The target was a MarR family transcriptional regulator from Latilactobacillus.

Target sequence: MMNSIAQSTDKLELINFYHEMAQISANISQVLNEDGVTIEQIRILQTLKRYKGINNSKIAQVLKTSTAASSNKLRKLEDQGYISKQYGKQDDRRIVDIAVSPAGESIYRRFEQACGTYIKSITESDKKISMPELMQLFEMTNRLARSIRTTEIE

Starting minibinder sequence: SKKEIKKQIKKIQKDIKRLQKKLKKEGNSKFDKVLDAVEEVQKSAKDVIKAIDKDSDSMYFKLFILAQDLIEFLIEIMPVL

Modelled complex:
């Protein structure tokens, strides 16, 4: 009974966090759309910076999208000069590595700075995300990570 | 405060690392998506700590990314609780 009630509260809090983050993402996309780069493409650049030897399948997996969708976005990034692709050995056309170019690094840093300024302003001005809410997300993460670690799972 | 944020992120890193070790030991493929999300959280948490140490405004974008990765982790872990 108590576990059931606690899980329902956790789900409501998670839904609220998800909704707030989606709204912030939409606002960021509106503010930064004029550079011709979407927030999703910036997440691809970030993913490439986080992993070595990454291919399209891993990118699609990390971003939770189809391989066709991620391939299309990678193609646009390559056309814009923001990434480069390396292919496998002789006669293997599979992509072995995808790297962020110097131009891609530059657009990523400009986007990161502009987003950081925006998020700082909404955090400091009593807007949607507050520090207490962020701490609640951290606490939920710690609590649930400990719960599954100590629980026998089928 | 940046000090409190850093303290809480280090707590997350510790708990997530312990969870990761347990789930890898079990080798059950139903945790594969959880393990993927754990990896993203570990990378995002590291990025935030580095930005805090540099007193960089990039901290706020990196916090936004960490929050997204935490939400994704929580989405993946809820069904297996």
């Amino acid at each position: 009974m108590m576990n059931s009630i606690a899980q329902s509260t956790d789900k409501l809090e998670l839904i609220n966090f998800y909704h707030e983050m989606a709204q912030i993402s939409a606002n960021i996309s509106q503010v930064l759309n004029e550079d011709g780069v979407t927030i999703e493409q910036i997440r691809i650049l970030q993913t490439l910076k986080r992993y070595k030897g990454i291919n399209n399948s891993k990118i699609a997996q990390v971003l939770k999208t189809s391989t066709a969708a991620s391939s299309n976005k990678l193609r646009k990034l390559e056309d814009q000069g923001y990434i480069s692709k390396q292919y496998g050995k002789q006669d293997d056309r599979r992509i072995v590595d995808i790297a962020v170019s110097p131009a891609g690094e530059s657009i990523y840093r400009r986007f990161e700075q502009a987003c950081g300024t925006y998020i700082k302003s909404i955090t400091e001005s009593d807007k949607k995300i507050s520090m207490p809410e962020l701490m609640q997300l951290f606490e939920m993460t710690n609590r649930l990570a400990r719960s599954i670690r100590t629980t026998e799972i089928e | 405060s940046k000090k409190e944020i850093k303290k809480q992120i280090k707590k997350i890193q510790k708990d997530i690392k312990r969870l990761q070790k347990k789930l890898k030991k079990e080798g059950n493929s139903k945790f594969d998506k959880v393990l993927d999300a754990v990896e993203e959280v570990q990378k995002s948490a590291k990025d935030v700590i580095k930005a805090i140490d540099k007193d960089s405004d990039s901290m706020y974008f990196k916090l936004f990314i960490l929050a997204q990765d935490l939400i994704e982790f929580l989405i993946e872990i809820m069904p297996v609780l």

All structures and changes in binding described here were computed, and none was checked by experiment.

The first trial, Y60D, was predicted to impair binding. On helix 3 of the binder, Y60 had rested against target G116, I119 and K120, whereas aspartate only grazed the latter two. The ring's broad surface was probably worth more here than a negative charge near the lysine. The starting design remained the incumbent.

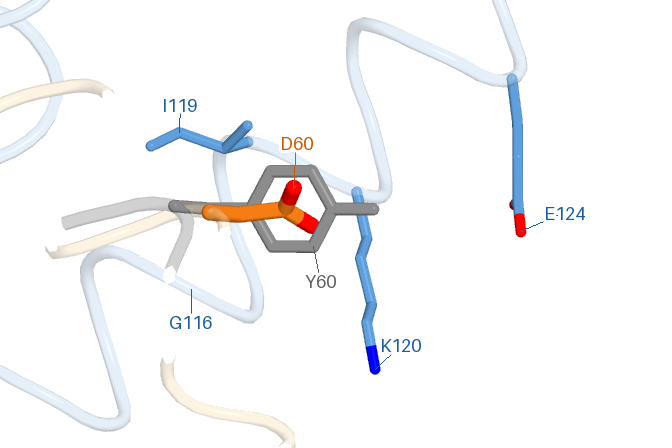
Y60D beside target G116, I119 and K120, with the old side chain in gray, the new one in orange and target residues in blue. Here and below, any dashes link polar atoms that lie close in one sampled model; the discussion ignores those that don't recur across predictions.

In trial 2, I12F/F64V/L81T was computed to be strongly unfavorable. Binder F64 had filled a largely hydrophobic pocket lined by target M21, I24, S25, I28, I39 and I119. On helix 1, I12 had met target F138 and T141, and the terminal L81 had met target L144 and I148. The mutant could not be placed reliably on the target, so the cause of the loss remained unresolved.

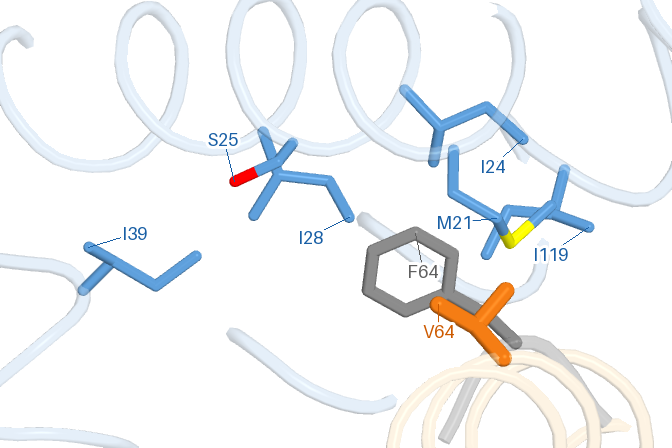
F64V among target M21, I24, S25, I28, I39 and I119.

K62H, in trial 3, was predicted to improve binding greatly and gave a new incumbent. This helix 3 position exchanged a salt bridge with target E112 for a hydrogen bond to the same residue, while binder I65 and V80 lost contact with target Q46 and I148, respectively. A shorter, less flexible side chain may be easier to hold in place, but the contacts did not explain so large a gain.

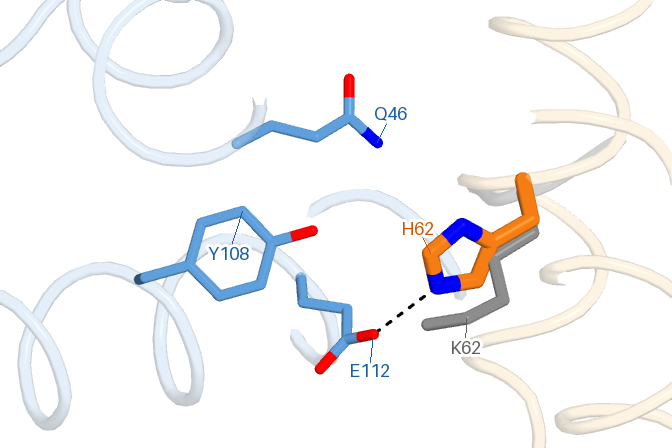
K62H with target Q46, Y108 and E112.

Trial 4, I12M/L63G/F64S, underperformed the incumbent in silico by a wide margin. Serine reached only the edges of target M21 and I119 in the pocket that F64 had occupied, glycine all but lost target L134, and methionine sat loosely by target F138. An emptied pocket was a plausible cause, although glycine might also have destabilized helix 3.

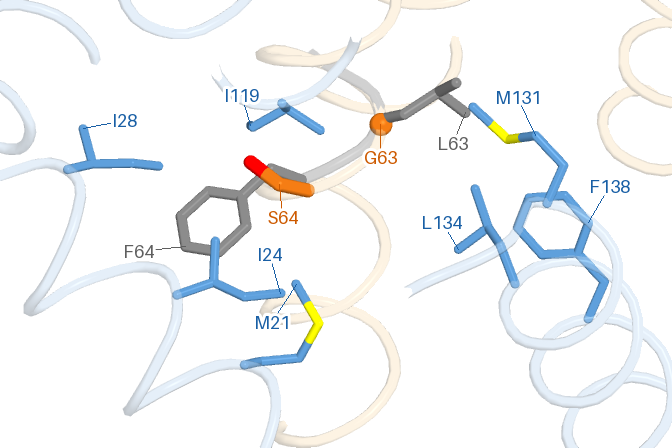
F64S and L63G near target M21, I119 and L134.

K30R/E40D/Y60I/E72F was predicted to be severely damaging in trial 5. On helix 2, the shorter D40 kept a hydrogen bond to target Y51 but lost the salt bridge to target R50 and the packing against target Y51 and V62. Binder I60 no longer reached target G116, and F64 lost part of its pocket. Position 30 stayed peripheral, and F72 gained contact with target K64. The losses at positions 40 and 60 seemed the likeliest explanation.

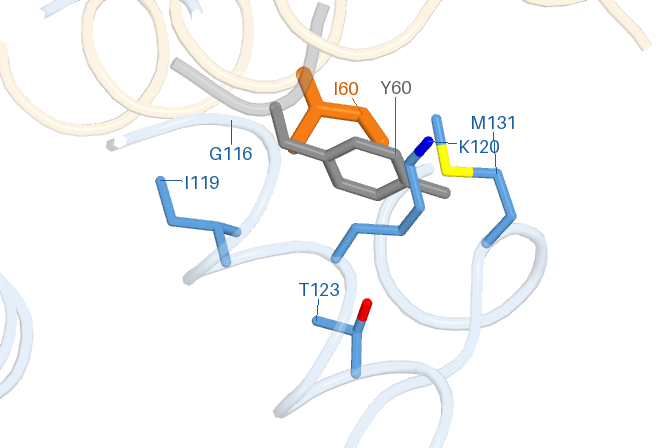
Y60I beside target G116, I119 and K120.

In trial 6, R18L was predicted to be tolerated, without displacing the incumbent. Leucine on helix 1 removed a positive charge from beside target R149 and still lay against that residue, suggesting that the repulsion had cost little.

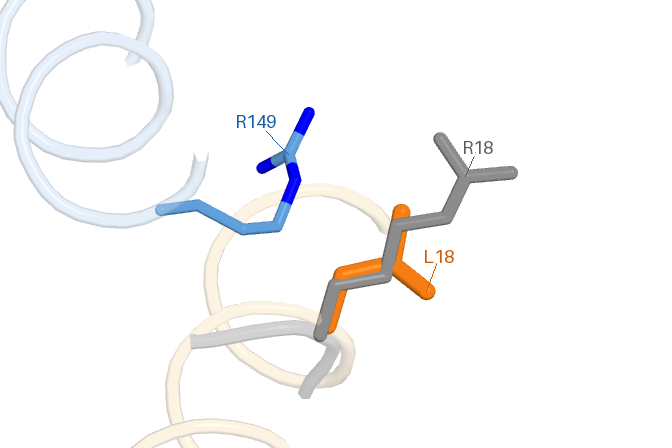
R18L beside target R149.

Trial 7, I9V/D36L/D57E, was computed to be neutral and was not retained. V9 preserved the contact with target F138, and L36 replaced a hydrogen bond to target Q61 with packing against target Q61 and V62. E57 kept the salt bridge to target K120 and added a hydrogen bond to target T117. The old and new interactions were apparently of similar total value.

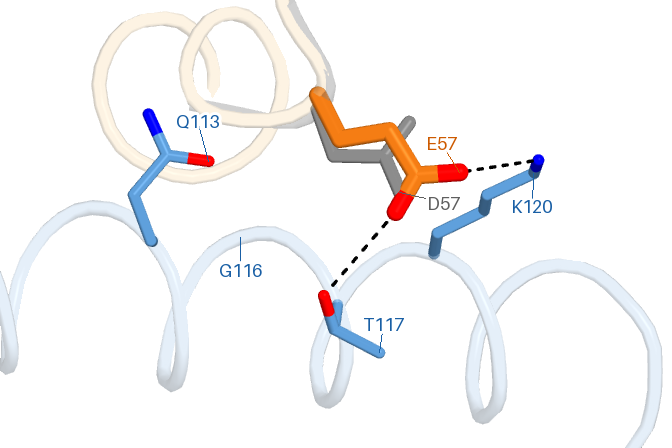
D57E near target T117 and K120.

K43D/Y60D/I71M, in trial 8, was predicted to impair binding sharply. D60 again made only marginal contact, while M71 met the same target residues as isoleucine had. D43 formed a hydrogen bond to target Y51, but its helix 2 neighbors lost interactions with target Y51 and Q61. Because Y60D had been unfavorable alone, it probably accounted for part of the decline.

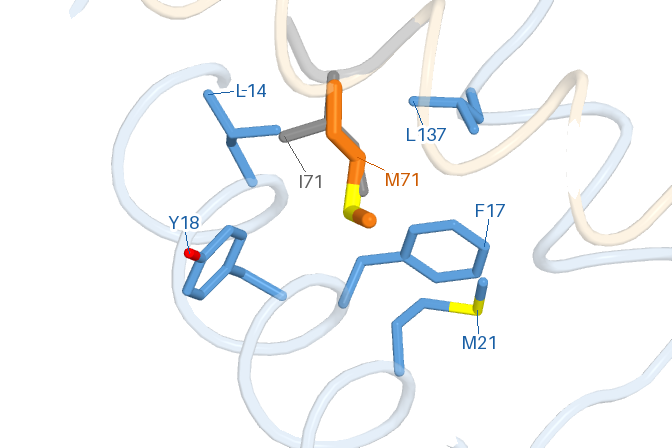
I71M among target L14, F17, Y18, M21 and L137.

In trial 9, K43F roughly matched the incumbent in silico and was set aside. Phenylalanine lay against target R50 and Y51 as lysine had, while binder S44 lost its hydrogen bond to target R50. A positive charge thus appeared dispensable at position 43.

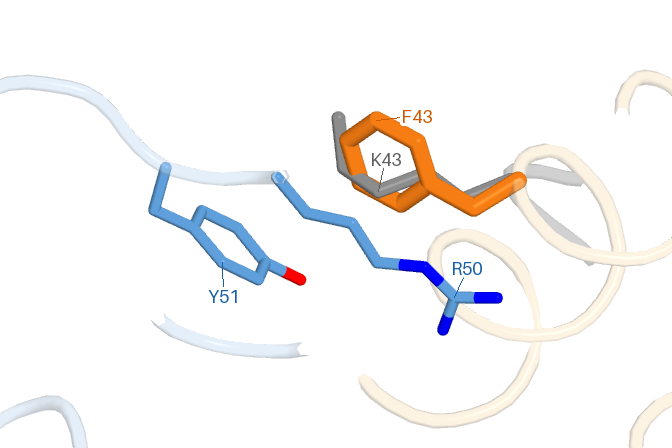
K43F with target R50 and Y51.

K7R/R18L/K43F/I77L was predicted to leave binding about the same in trial 10, and the incumbent stood. Position 7 had no stable target contact in either form, and positions 18 and 43 behaved as in their single trials. Late in helix 3, L77 covered target L144 and I148, a patch that seemed to accept either aliphatic isomer.

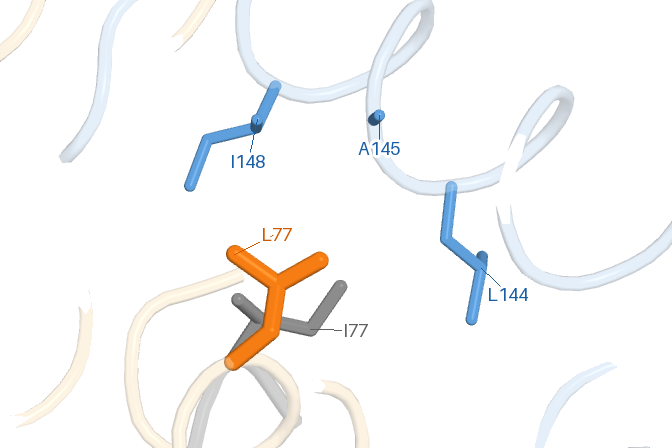
I77L near target L144, A145 and I148.

Trial 11, F61S, was computed to be unfavorable. Serine stayed close to target F111, E112 and C115 but could not reach target I42, and nearby binder D57 lost its salt bridge to target K120. Binder Y60 and F64 picked up contacts in this region, which apparently did not make up for the missing ring.

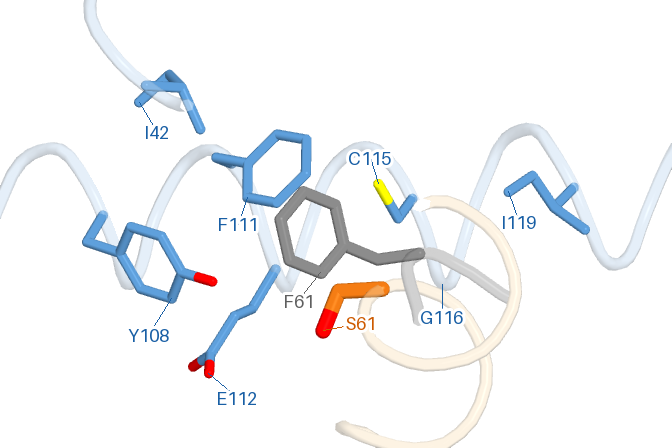
F61S among target I42, F111, E112 and C115.

In trial 12, I12V/D15E/D36L/K43F was predicted to be advantageous, and all four mutations joined K62H in the incumbent. V12 still met target F138. The longer E15 kept the salt bridges to target R146 and R149 and also reached target N142. On helix 2, L36 lay against target Q61 and V62, and F43 against target R50 and Y51. Since D36L and K43F had appeared in neutral trials, the helix 1 mutations or the combination may have supplied the gain.

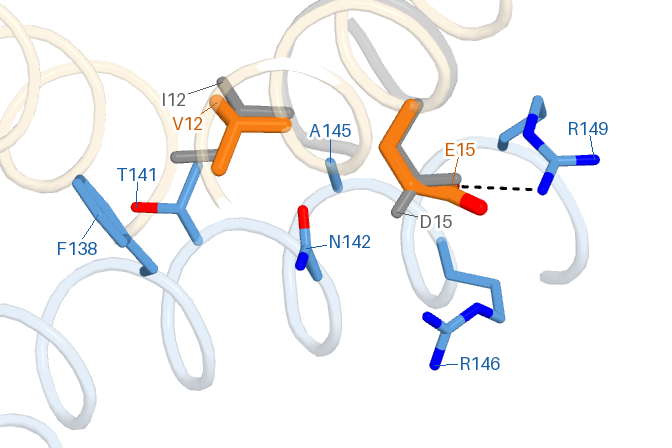
D15E and I12V with target F138, N142, R146 and R149.

F31V/F43A/F64Q/L70A was predicted to be tolerated in trial 13, though it was not adopted. The smaller residues at positions 31, 43 and 70 gave up contacts with target I153, Y51, F138 and T141, and why this cost so little was unclear. Q64 still reached target M21, I28 and I119 and donated or accepted a hydrogen bond at target S25. The pocket therefore seemed able to take a polar residue long enough to occupy it and find a partner.

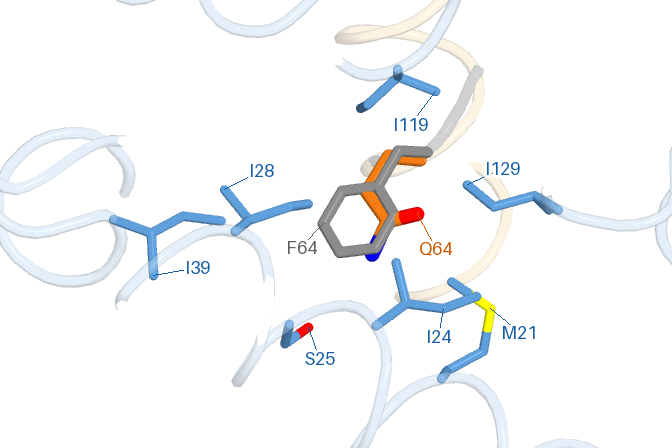
F64Q among target M21, S25, I28 and I119.

Trial 14, R18Q/E39M/Q68W/L74I, was computed to make little difference and left the incumbent in place. Q18 hydrogen-bonded to target R149, M39 leaned on target Y51, and I74 retained the contacts with target L14, M140 and L144. W68 kept a hydrogen bond to target S25 and traded the one to target R43 for packing against target Y18, M21 and A22. Binder I75 meanwhile lost target L14 and Y18, so gains and losses may have canceled.

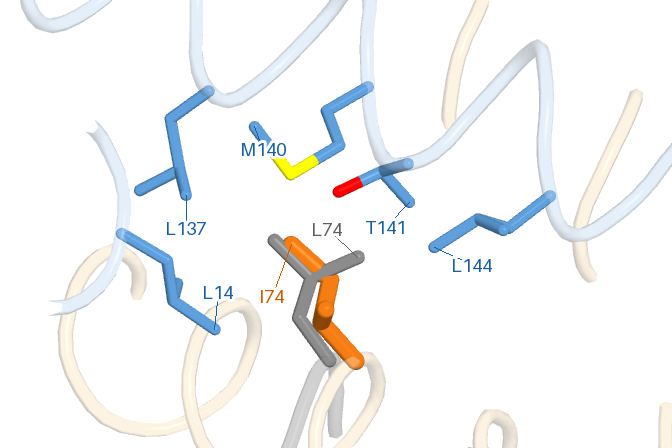
L74I near target L14, M140 and L144.

E72Q, in trial 15, performed on a par with the incumbent in silico and was not kept. Glutamine remained against target K64 without the former salt bridge, implying that this charge pair had contributed little.

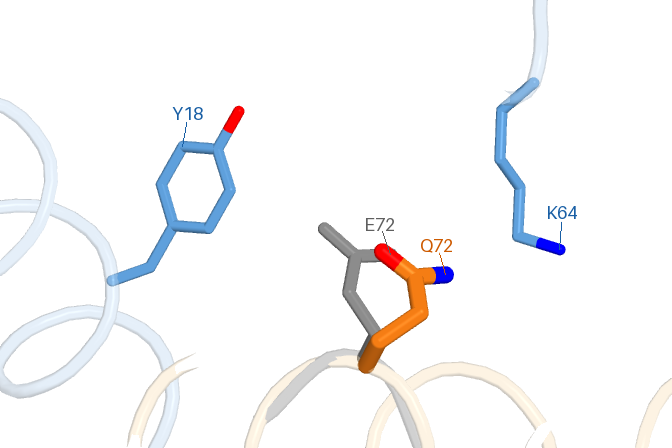
E72Q with target Y18 and K64.

In trial 16, E40Q/D57L/M78F outperformed the incumbent in silico and replaced it. Q40 exchanged the salt bridge to target R50 for a hydrogen bond, kept its bond to target Y51 and touched target V62. L57 lay along target K120 without a charge pair. Near the end of helix 3, F78 kept the contacts with target D10, K11 and L14 and extended to target L144, which binder L81 released. Fuller packing by the ring may have helped, but no mutation was tested alone.

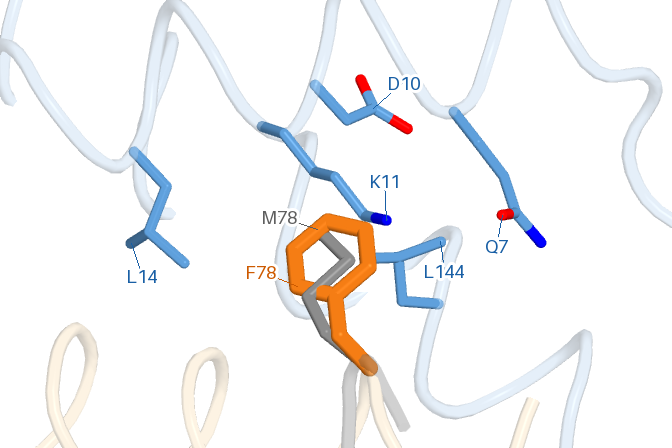
M78F among target D10, K11, L14 and L144.

K10Q/R18L/D55G was computed to be neutral in trial 17 and was not carried forward. Binder positions 10, on helix 1, and 55, in a loop, made no lasting target contact before or after. L18 again relieved the like-charge pairing with target R149, to no evident benefit.

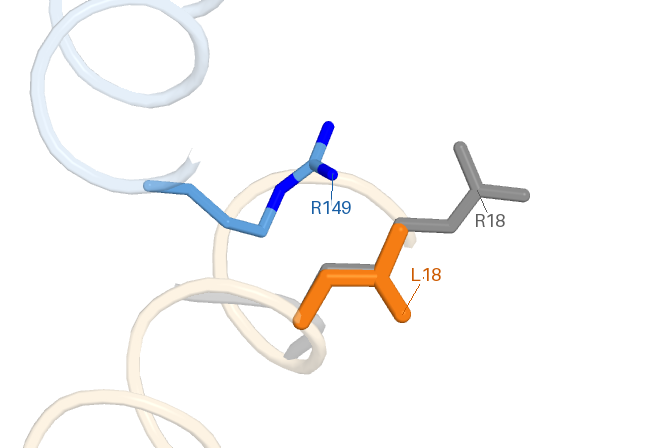
R18L next to target R149.

The best design overall came from trial 16. It carried I12V/D15E/D36L/E40Q/K43F/D57L/K62H/M78F, had a confidently modelled interface and was predicted to bind far better than the starting design.

Final sequence: SKKEIKKQIKKVQKEIKRLQKKLKKEGNSKFDKVLLAVEQVQFSAKDVIKAIDKDSLSMYFHLFILAQDLIEFLIEIFPVL

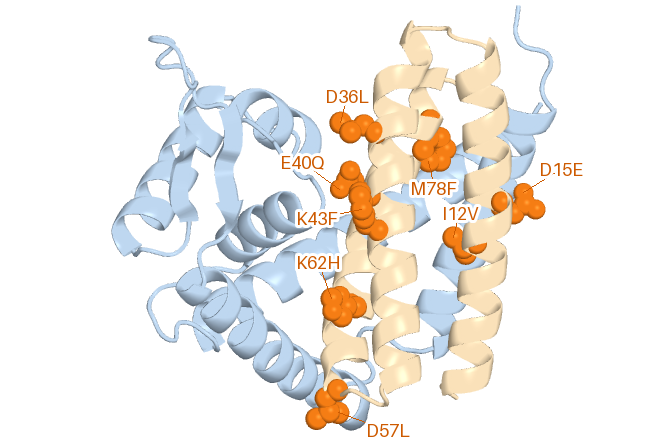
The final complex, with the target in pale blue, the binder in pale orange and side chains that differ from the start as orange spheres.

Taken together, the predictions favored a binder anchored by a largely hydrophobic face of helix 3. Single mutations supported the aromatic Y60 against target G116, I119 and K120, the aromatic F61 against target I42 and F111, and histidine over lysine at position 62, opposite target E112. Position 64 appeared to need a side chain that reached well into its pocket, whether phenylalanine or glutamine. Nonpolar residues at positions 71, 74, 77 and 78 covered the surface around target L14 and L144 and allowed some variation in shape.

On the flanks, with evidence only from combined mutations, the favored designs placed valine at position 12, an acid at 15 facing target R146 and R149, nonpolar residues at 36 and 43, and a polar side chain at 40 long enough to engage both target R50 and Y51. Charges at binder positions 18, 43 and 72 mattered little. The predictions argued against small polar residues at positions 60 and 61 and, less directly, against bulkier residues at 12, aspartate at 40, glycine at 63 and short side chains at 64.